Substitutions in a nanobody against a RelE/ParE family toxin

The target is a type II toxin-antitoxin system RelE/ParE family toxin from Endozoicomonas.

Target sequence: MKVRLSVAARDDYRKIATYLDEHCPAVTDRILDTLKFNLDRLQDHPMAGNKVGRYRKIQVVGTPYVMYYLLTTSELLVVRIFHEKQKR

Starting nanobody, numbered sequentially along the chain: DVQLVESGGGLVQPGGSLRLSCAYSGSTSSINVVDWYRQAPGKERELVAGIVFLGGGYADSTNYADSVKGRFTISRDSAKNTVYLQMNSLKPEDTAVYYCNAQGLRGGRVYSYWGQGTQVTVSS

Predicted structure:
């Protein structure tokens, strides 16, 4: 299944990268690599997240981040990437 | 808050066509998906088609129930905040009340909104 990020999710990713570079530069590459790895795994396991209505929610293991996504026939759209403690 | 209004239902002969409309209004900026469901008497409400708003210059992404693939087409006019269901080659088993559903994500919470439904009757 093809994985794509919404405009908002790409913005979330950029903000995460900027925050880590500024406050926790030693872990930036590891966290971003872990996010990318989990996006690749969703390509093969699109139903791994827990259903919340039409959305699915998945904790990105090894990071403090959660992804919300939607499924269609051939595509997985990542809608948002939130910090697990981020006020939503 | 979001309001949905369905229209375009009616009585049609087998093989005919109808176009349903789902107009959504209110606080719509968080809406990422609009689905059409249908419910025939004595049956559970079932997903018919869905459209997901991808943004970023990508086309919207769609999905269909197997029973309607090739006959129904879901589409969106973002300028009018309206989703359409073009129903071709209609069959008696397509007879149902059709509902649109919109869902959005705000603050890590999923919100779901339903219209009142529009009747589609396919009969000789």
């Amino acid at each position: 299944m093809k994985v794509r990020l919404s405009v908002a999710a790409r913005d979330d990713y950029r903000k995460i990268a900027t925050y880590l570079d500024e406050h926790c530069p030693a872990v930036t590459d590891r966290i971003l690599d872990t996010l990318k790895f989990n996006l690749d795994r969703l390509q093969d396991h699109p139903m791994a997240g827990n259903k919340v209505g039409r959305y699915r929610k998945i904790q990105v293991v090894g990071t403090p981040y959660v992804m919300y996504y939607l499924l269609t026939t051939s595509e997985l759209l990542v809608v948002r990437i939130f910090h697990e403690k981020q006020k939503r | 808050d979001v309001q949905l209004v369905e229209s375009g239902g009616g009585l049609v002969q087998p093989g005919g066509s109808l176009r349903l409309s789902c107009a959504y209004s209110g606080s719509t900026s968080s809406i990422n998906v609009v689905d059409w469901y249908r419910q025939a008497p004595g049956k559970e409400r079932e997903l018919v088609a869905g459209i997901v708003f991808l943004g970023g210059g990508y086309a919207d992404s769609t999905n269909y129930a197997d029973s309607v693939k090739g006959r129904f087409t879901i589409s969106r006019d973002s300028a009018k905040n309206t989703v359409y269901l073009q129903m071709n080659s209609l069959k008696p088993e397509d007879t149902a009340v059709y509902y649109c559903n919109a869902q959005g994500l705000r603050g890590g919470r999923v919100y779901s909104y339903w219209g009142q439904g529009t009747q589609v009757t396919v009969s000789s």

All structures and binding changes here come from computational modelling of the interface, not from measurement.

1. Q103L and G107R, both in CDR3, gave what was expected to be a much weaker binder. Q103 had lain against target G53 and R54, hydrogen-bonding to the R54 backbone, which a leucine side chain cannot do. G107 had only grazed target R88. The variant could not be placed reliably, so neither substitution could be singled out.

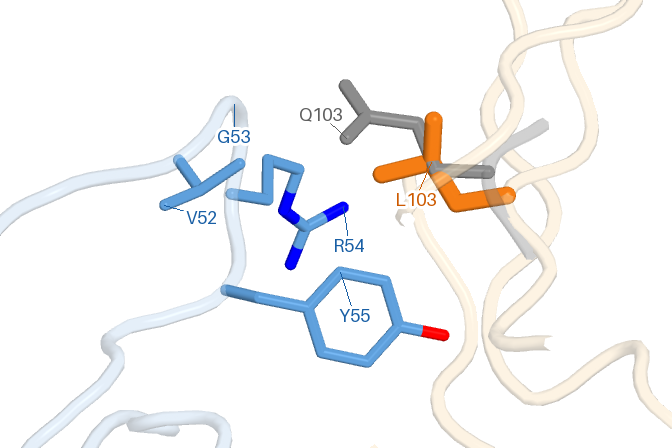
Q103L beside target V52, G53, R54 and Y55, with the old side chain gray, the new one orange and target residues blue. Throughout, dashed lines are the polar contacts of just the one model drawn; the description keeps to bonds found in a majority of the models.

2. With N32F in CDR1 and G104S in CDR3, predicted binding fell sharply. N32 had both rested on and hydrogen-bonded to target Y55, which G104 scarcely reached. Phenylalanine adds bulk and gives up that polar group, a plausible cost, but no dependable complex emerged to check this.

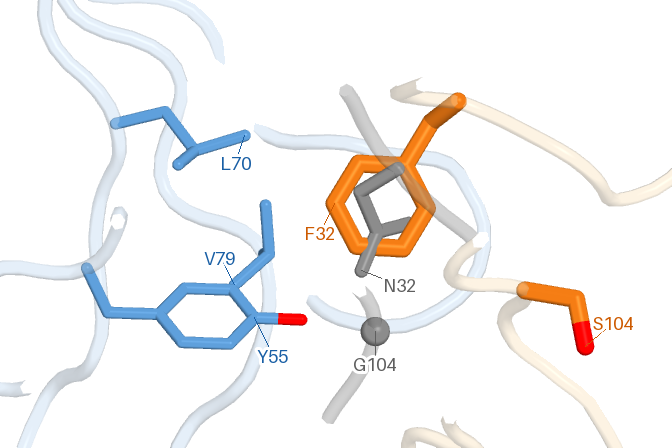
N32F and G104S near target Y55, L70 and V79.

3. A far weaker binder was also expected from G55E in CDR2 with L105Q in CDR3. G55 had just brushed target V7, whereas L105 had nestled among target Y55, Y68, V79, R80 and F82. An amide probably suited that largely hydrophobic patch poorly, although the pose was uncertain and the glutamate may have shared the blame.

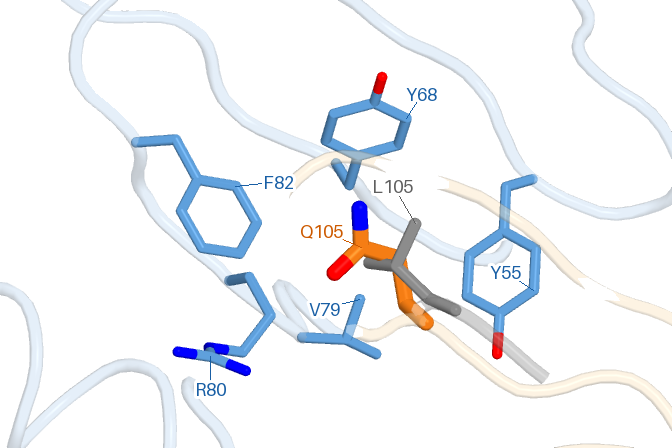
L105Q among target Y55, Y68, V79, R80 and F82.

4. Q103I alone was predicted to weaken binding greatly, and left no trustworthy pose. Like leucine in round 1, isoleucine could not reproduce the glutamine's hydrogen bond to the target R54 backbone, suggesting that this position needed a polar tip.

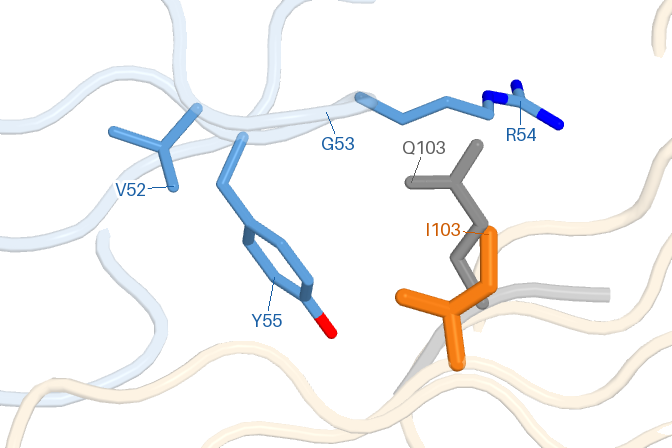
Q103I beside target V52, G53, R54 and Y55.

5. The V33G and Y58H variant was expected to be a weaker binder. In CDR1, V33 had covered target R54 and L70, but glycine hardly reached even R54. In CDR2, histidine kept the tyrosine's contact with target R4. Binder V52 also came away from target T72 and L77, so lost packing seemed the likeliest cost.

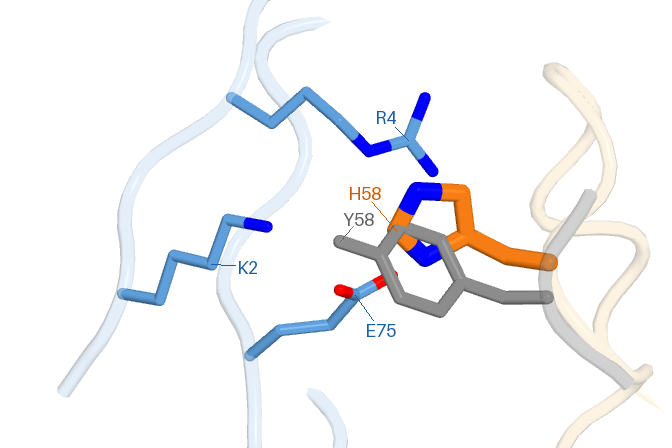
Y58H near target K2, R4 and E75, with the old binder laid onto the new pose.

6. L54A in CDR2 gave an expected stronger binder and replaced the starting design as the parent sequence. The leucine had leaned on target L77, while the alanine made a backbone-to-backbone hydrogen bond with target V7. Binder Y58 moved from target R4 to V7, and N32 reached target V79. The smaller side chain apparently let the loop settle closer.

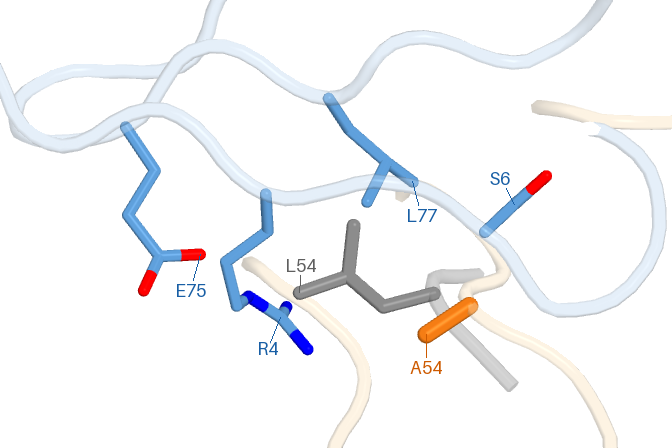
L54A near target R4, S6, E75 and L77.

7. Predicted binding dropped with F53R in CDR2. The phenylalanine had only skimmed target S6 and L77, and the arginine skimmed L77 alone. The contacts did not explain the loss.

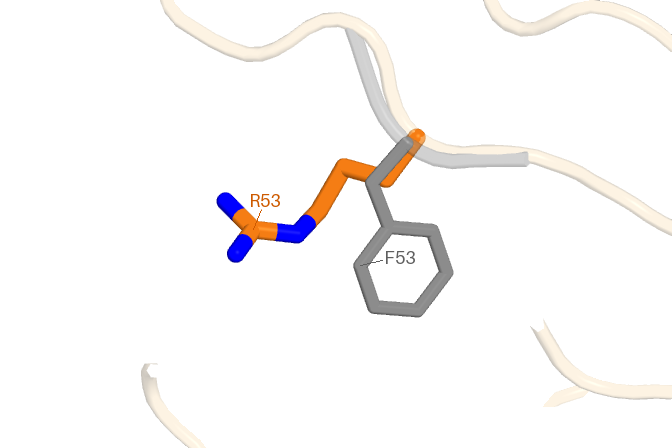
F53R, with no target residue close enough to draw.

8. L105T made for a much weaker binder in the prediction. Threonine still touched target Y55 and Y68 but fell short of R80 and F82, and the bond between binder A54 and target V7 disappeared. Together with round 3, this suggested that the patch needed both the reach and the hydrophobicity of leucine.

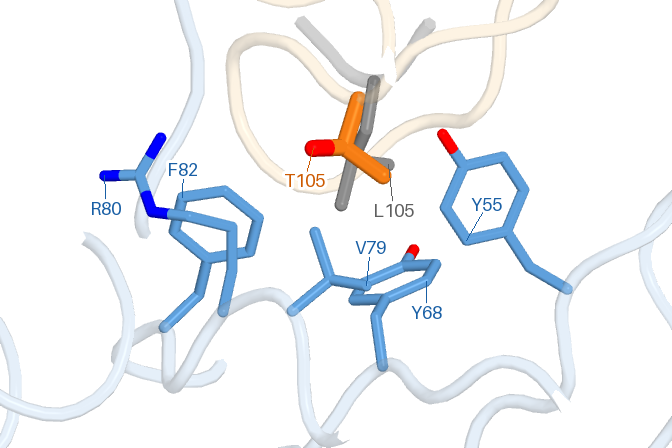
L105T among target Y55, Y68, V79, R80 and F82.

9. G56L in CDR2 left expected binding essentially unchanged and was not kept. Leucine, like glycine, made only glancing contact with target V7, so the added bulk seemed to have little to engage.

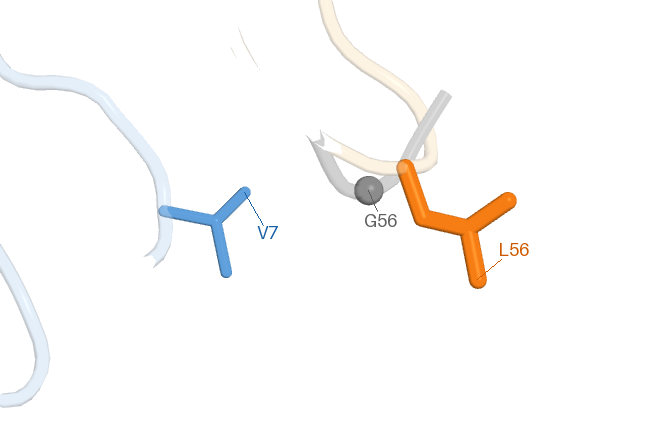
G56L near target V7.

10. Combining G104A and G108E in CDR3 yielded a predicted stronger binder, the new parent sequence. G108 had offered only a backbone hydrogen bond to target Y68. Glutamate kept it, added a second hydrogen bond to Y68, lay against Y68 and F82, and formed a salt bridge with target K57. A104 remained at the fringe of target Y55. The contacts pointed to the glutamate, although alanine could have helped by stiffening the loop.

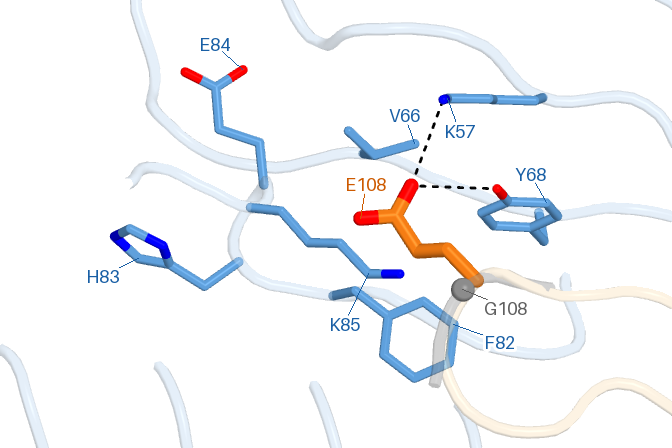
G108E near target K57, V66, Y68, F82 and K85.

11. A54R with the reversion E108G was expected to bind more weakly. The arginine traded the backbone bond to target V7 for one to R4 and formed a salt bridge with target E75, but sat close to the positive charge of R4. Glycine at 108 retained only the backbone bond to target Y68. Either change could have hurt.

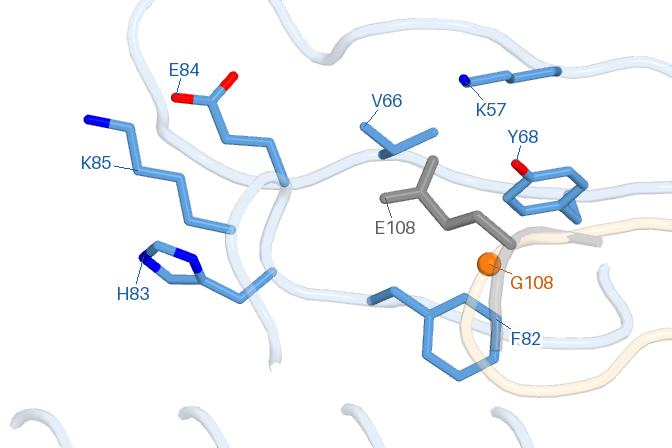
E108G near target K57, V66, Y68, F82 and K85.

12. Pairing V33T with A54R likewise produced an expected weaker binder. Threonine preserved the valine's contacts with target R54 and L70. The arginine again paired with target E75, approached R4 and gave up the V7 bond, while binder S61 lost its hydrogen bond to target T72. Since E108 was intact this time, the arginine seemed the common problem, despite its salt bridge.

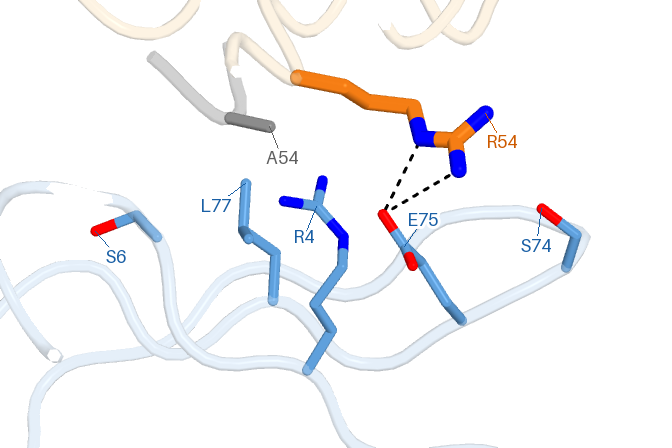
A54R near target R4, S6, E75 and L77.

13. G56Y and Y58L together were expected to make a stronger binder, and both entered the parent sequence. Y58 had touched target V7 and hydrogen-bonded to R10; leucine lost that bond but fitted against S6, V7 and R10. Y56 stayed as peripheral to target V7 as the glycine had been. Broader nonpolar packing by L58 was the likelier source of the gain, though it was not tested alone.

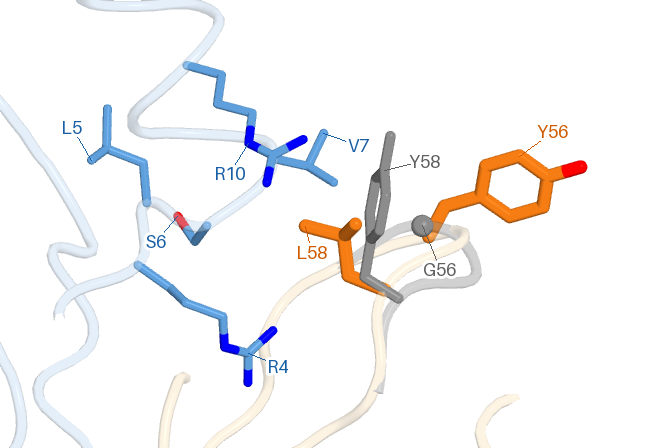
Y58L and G56Y near target R4, S6, V7 and R10.

14. Expected binding fell steeply with G55Y and L58N. The new tyrosine pressed against target S6, V7 and L77, while the asparagine left the leucine's site to hydrogen-bond with target R4. Binder A54 lost its bond to target V7, and N32 came off target Y55. The new contacts apparently came at the price of more useful ones.

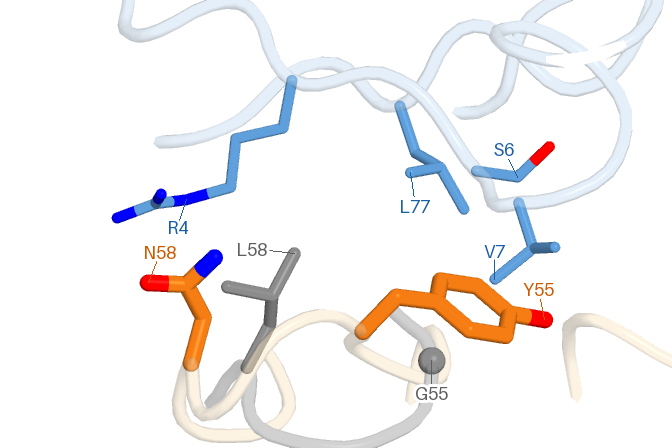
L58N and G55Y near target R4, S6, V7 and L77, with the old binder laid onto the new pose.

15. Y56E with G107D was predicted to bind about as well as the parent sequence, which was retained. Position 56 still only grazed target V7, and the marginal contact at 107 shifted from target F82 to K85. Binder E108 lost its salt bridge to target K57 and one hydrogen bond to Y68, a caution against crediting those bonds alone for round 10.

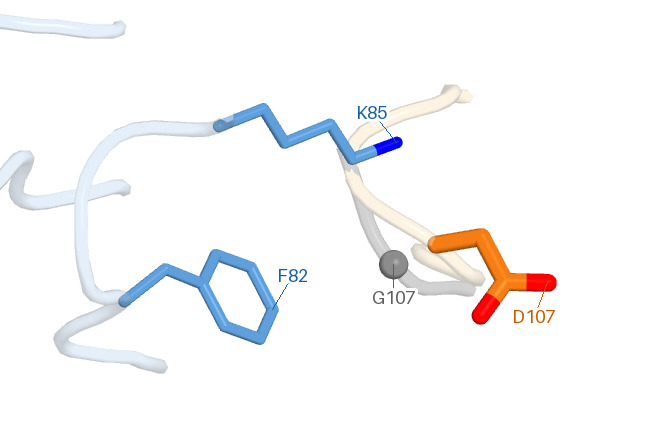
G107D near target F82 and K85.

16. G55S by itself gave what was expected to be a far weaker binder. Serine gained contact with target S6 and V7, including a hydrogen bond to the V7 backbone. However, binder A54 lost its hold on target V7 and L77, and L58 left target S6. Even a small side chain seemed to disturb the loop, perhaps because its shape depended on glycine.

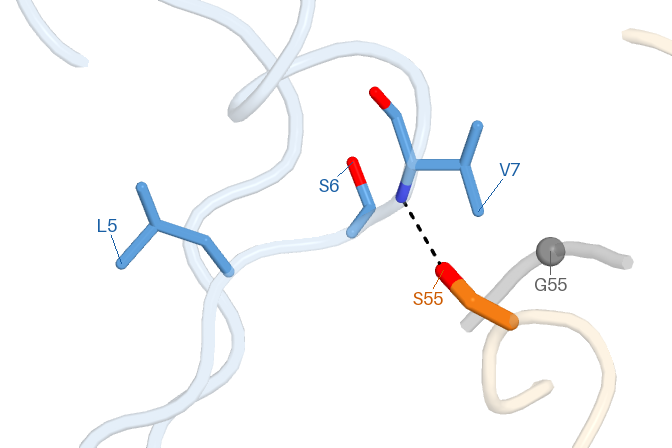
G55S beside target L5, S6 and V7.

17. A large loss of binding was predicted for G50R in CDR2. Where glycine had scarcely touched target R54, arginine brought a like charge close to it. R54 lost its hydrogen bond to binder N63 and met binder Y37 instead. Repulsion and crowding were both plausible causes.

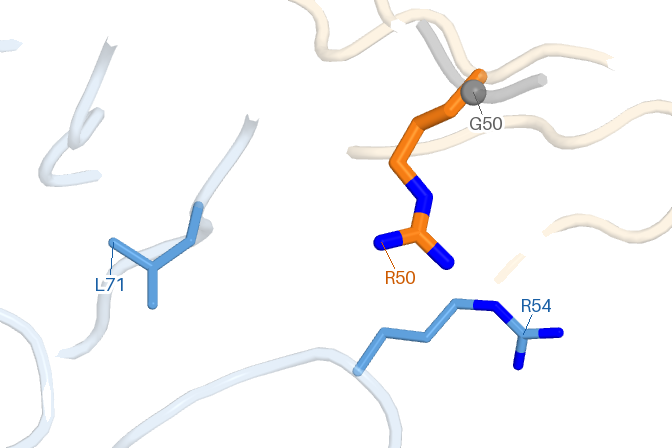
G50R near target R54 and L71.

18. The variant carrying V33S and G55R was expected to be a weaker binder. Its pose shifted, with serine hydrogen-bonding to target Y55 in place of the valine's packing against R54 and L70. The arginine formed a salt bridge with target D11 but lay near K15, and binder V52 left target L70 and T72. The new polar contacts seemingly did not repay the lost packing.

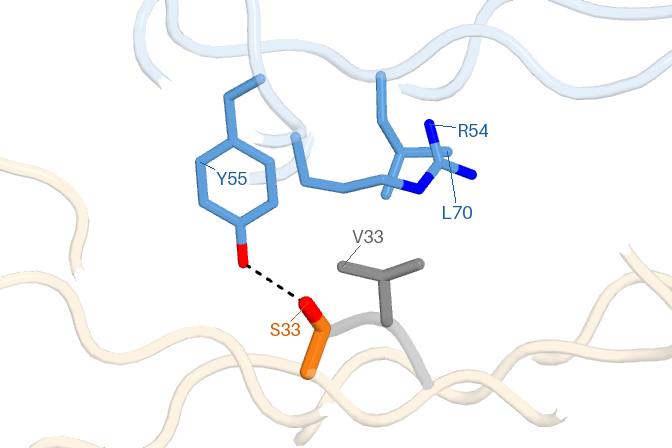
V33S near target R54, Y55 and L70.

19. With N32W and E108D, a much weaker binder was expected. N32 had hydrogen-bonded to target Y55 and touched V79, and tryptophan may have been too bulky there, like phenylalanine in round 2. The shorter aspartate may have struggled to span target K57, Y68 and F82 as glutamate had. Without a credible pose, both explanations remained conjecture.

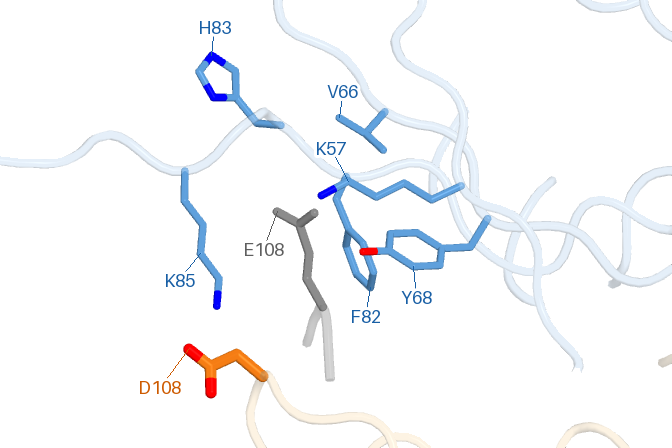
E108D near target K57, Y68 and F82, with the variant laid onto the earlier design's pose.

The best design overall came from round 13 and carried L54A, G56Y, Y58L, G104A and G108E. Its interface was modelled with confidence, and it was expected to be a much stronger binder than the starting nanobody.

Final sequence: DVQLVESGGGLVQPGGSLRLSCAYSGSTSSINVVDWYRQAPGKERELVAGIVFAGYGLADSTNYADSVKGRFTISRDSAKNTVYLQMNSLKPEDTAVYYCNAQALRGERVYSYWGQGTQVTVSS

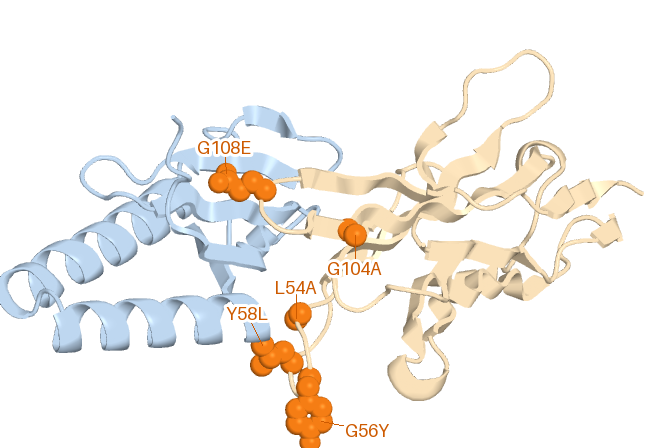
The final complex, with the target pale blue, the binder pale orange and side chains that differ from the start as orange spheres.

For this target, the predictions favored a CDR3 with polar Q103 at the target R54 backbone and hydrophobic L105 against target Y55, Y68, R80 and F82. Glutamate at 108, beside target K57 and Y68, was favored in the company of A104. In CDR1, the preferred residues were a compact, polar N32 at target Y55 and valine at 33 against target R54 and L70. CDR2 did best with small A54, glycine at 55 and nonpolar L58 along target S6, V7 and R10, while position 56 tolerated varied side chains. Binder D35, V52, S61, N63 and V110 also contributed contacts but were never varied.

The predictions argued against aliphatic side chains at binder position 103, shorter or polar ones at 105, replacing G55, and arginine at 50 or 53. Less directly, from paired substitutions, they disfavored aromatics at 32 and arginine at 54. A new hydrogen bond or salt bridge was a poor trade when it displaced the backbone bond to target V7 or the packing around it.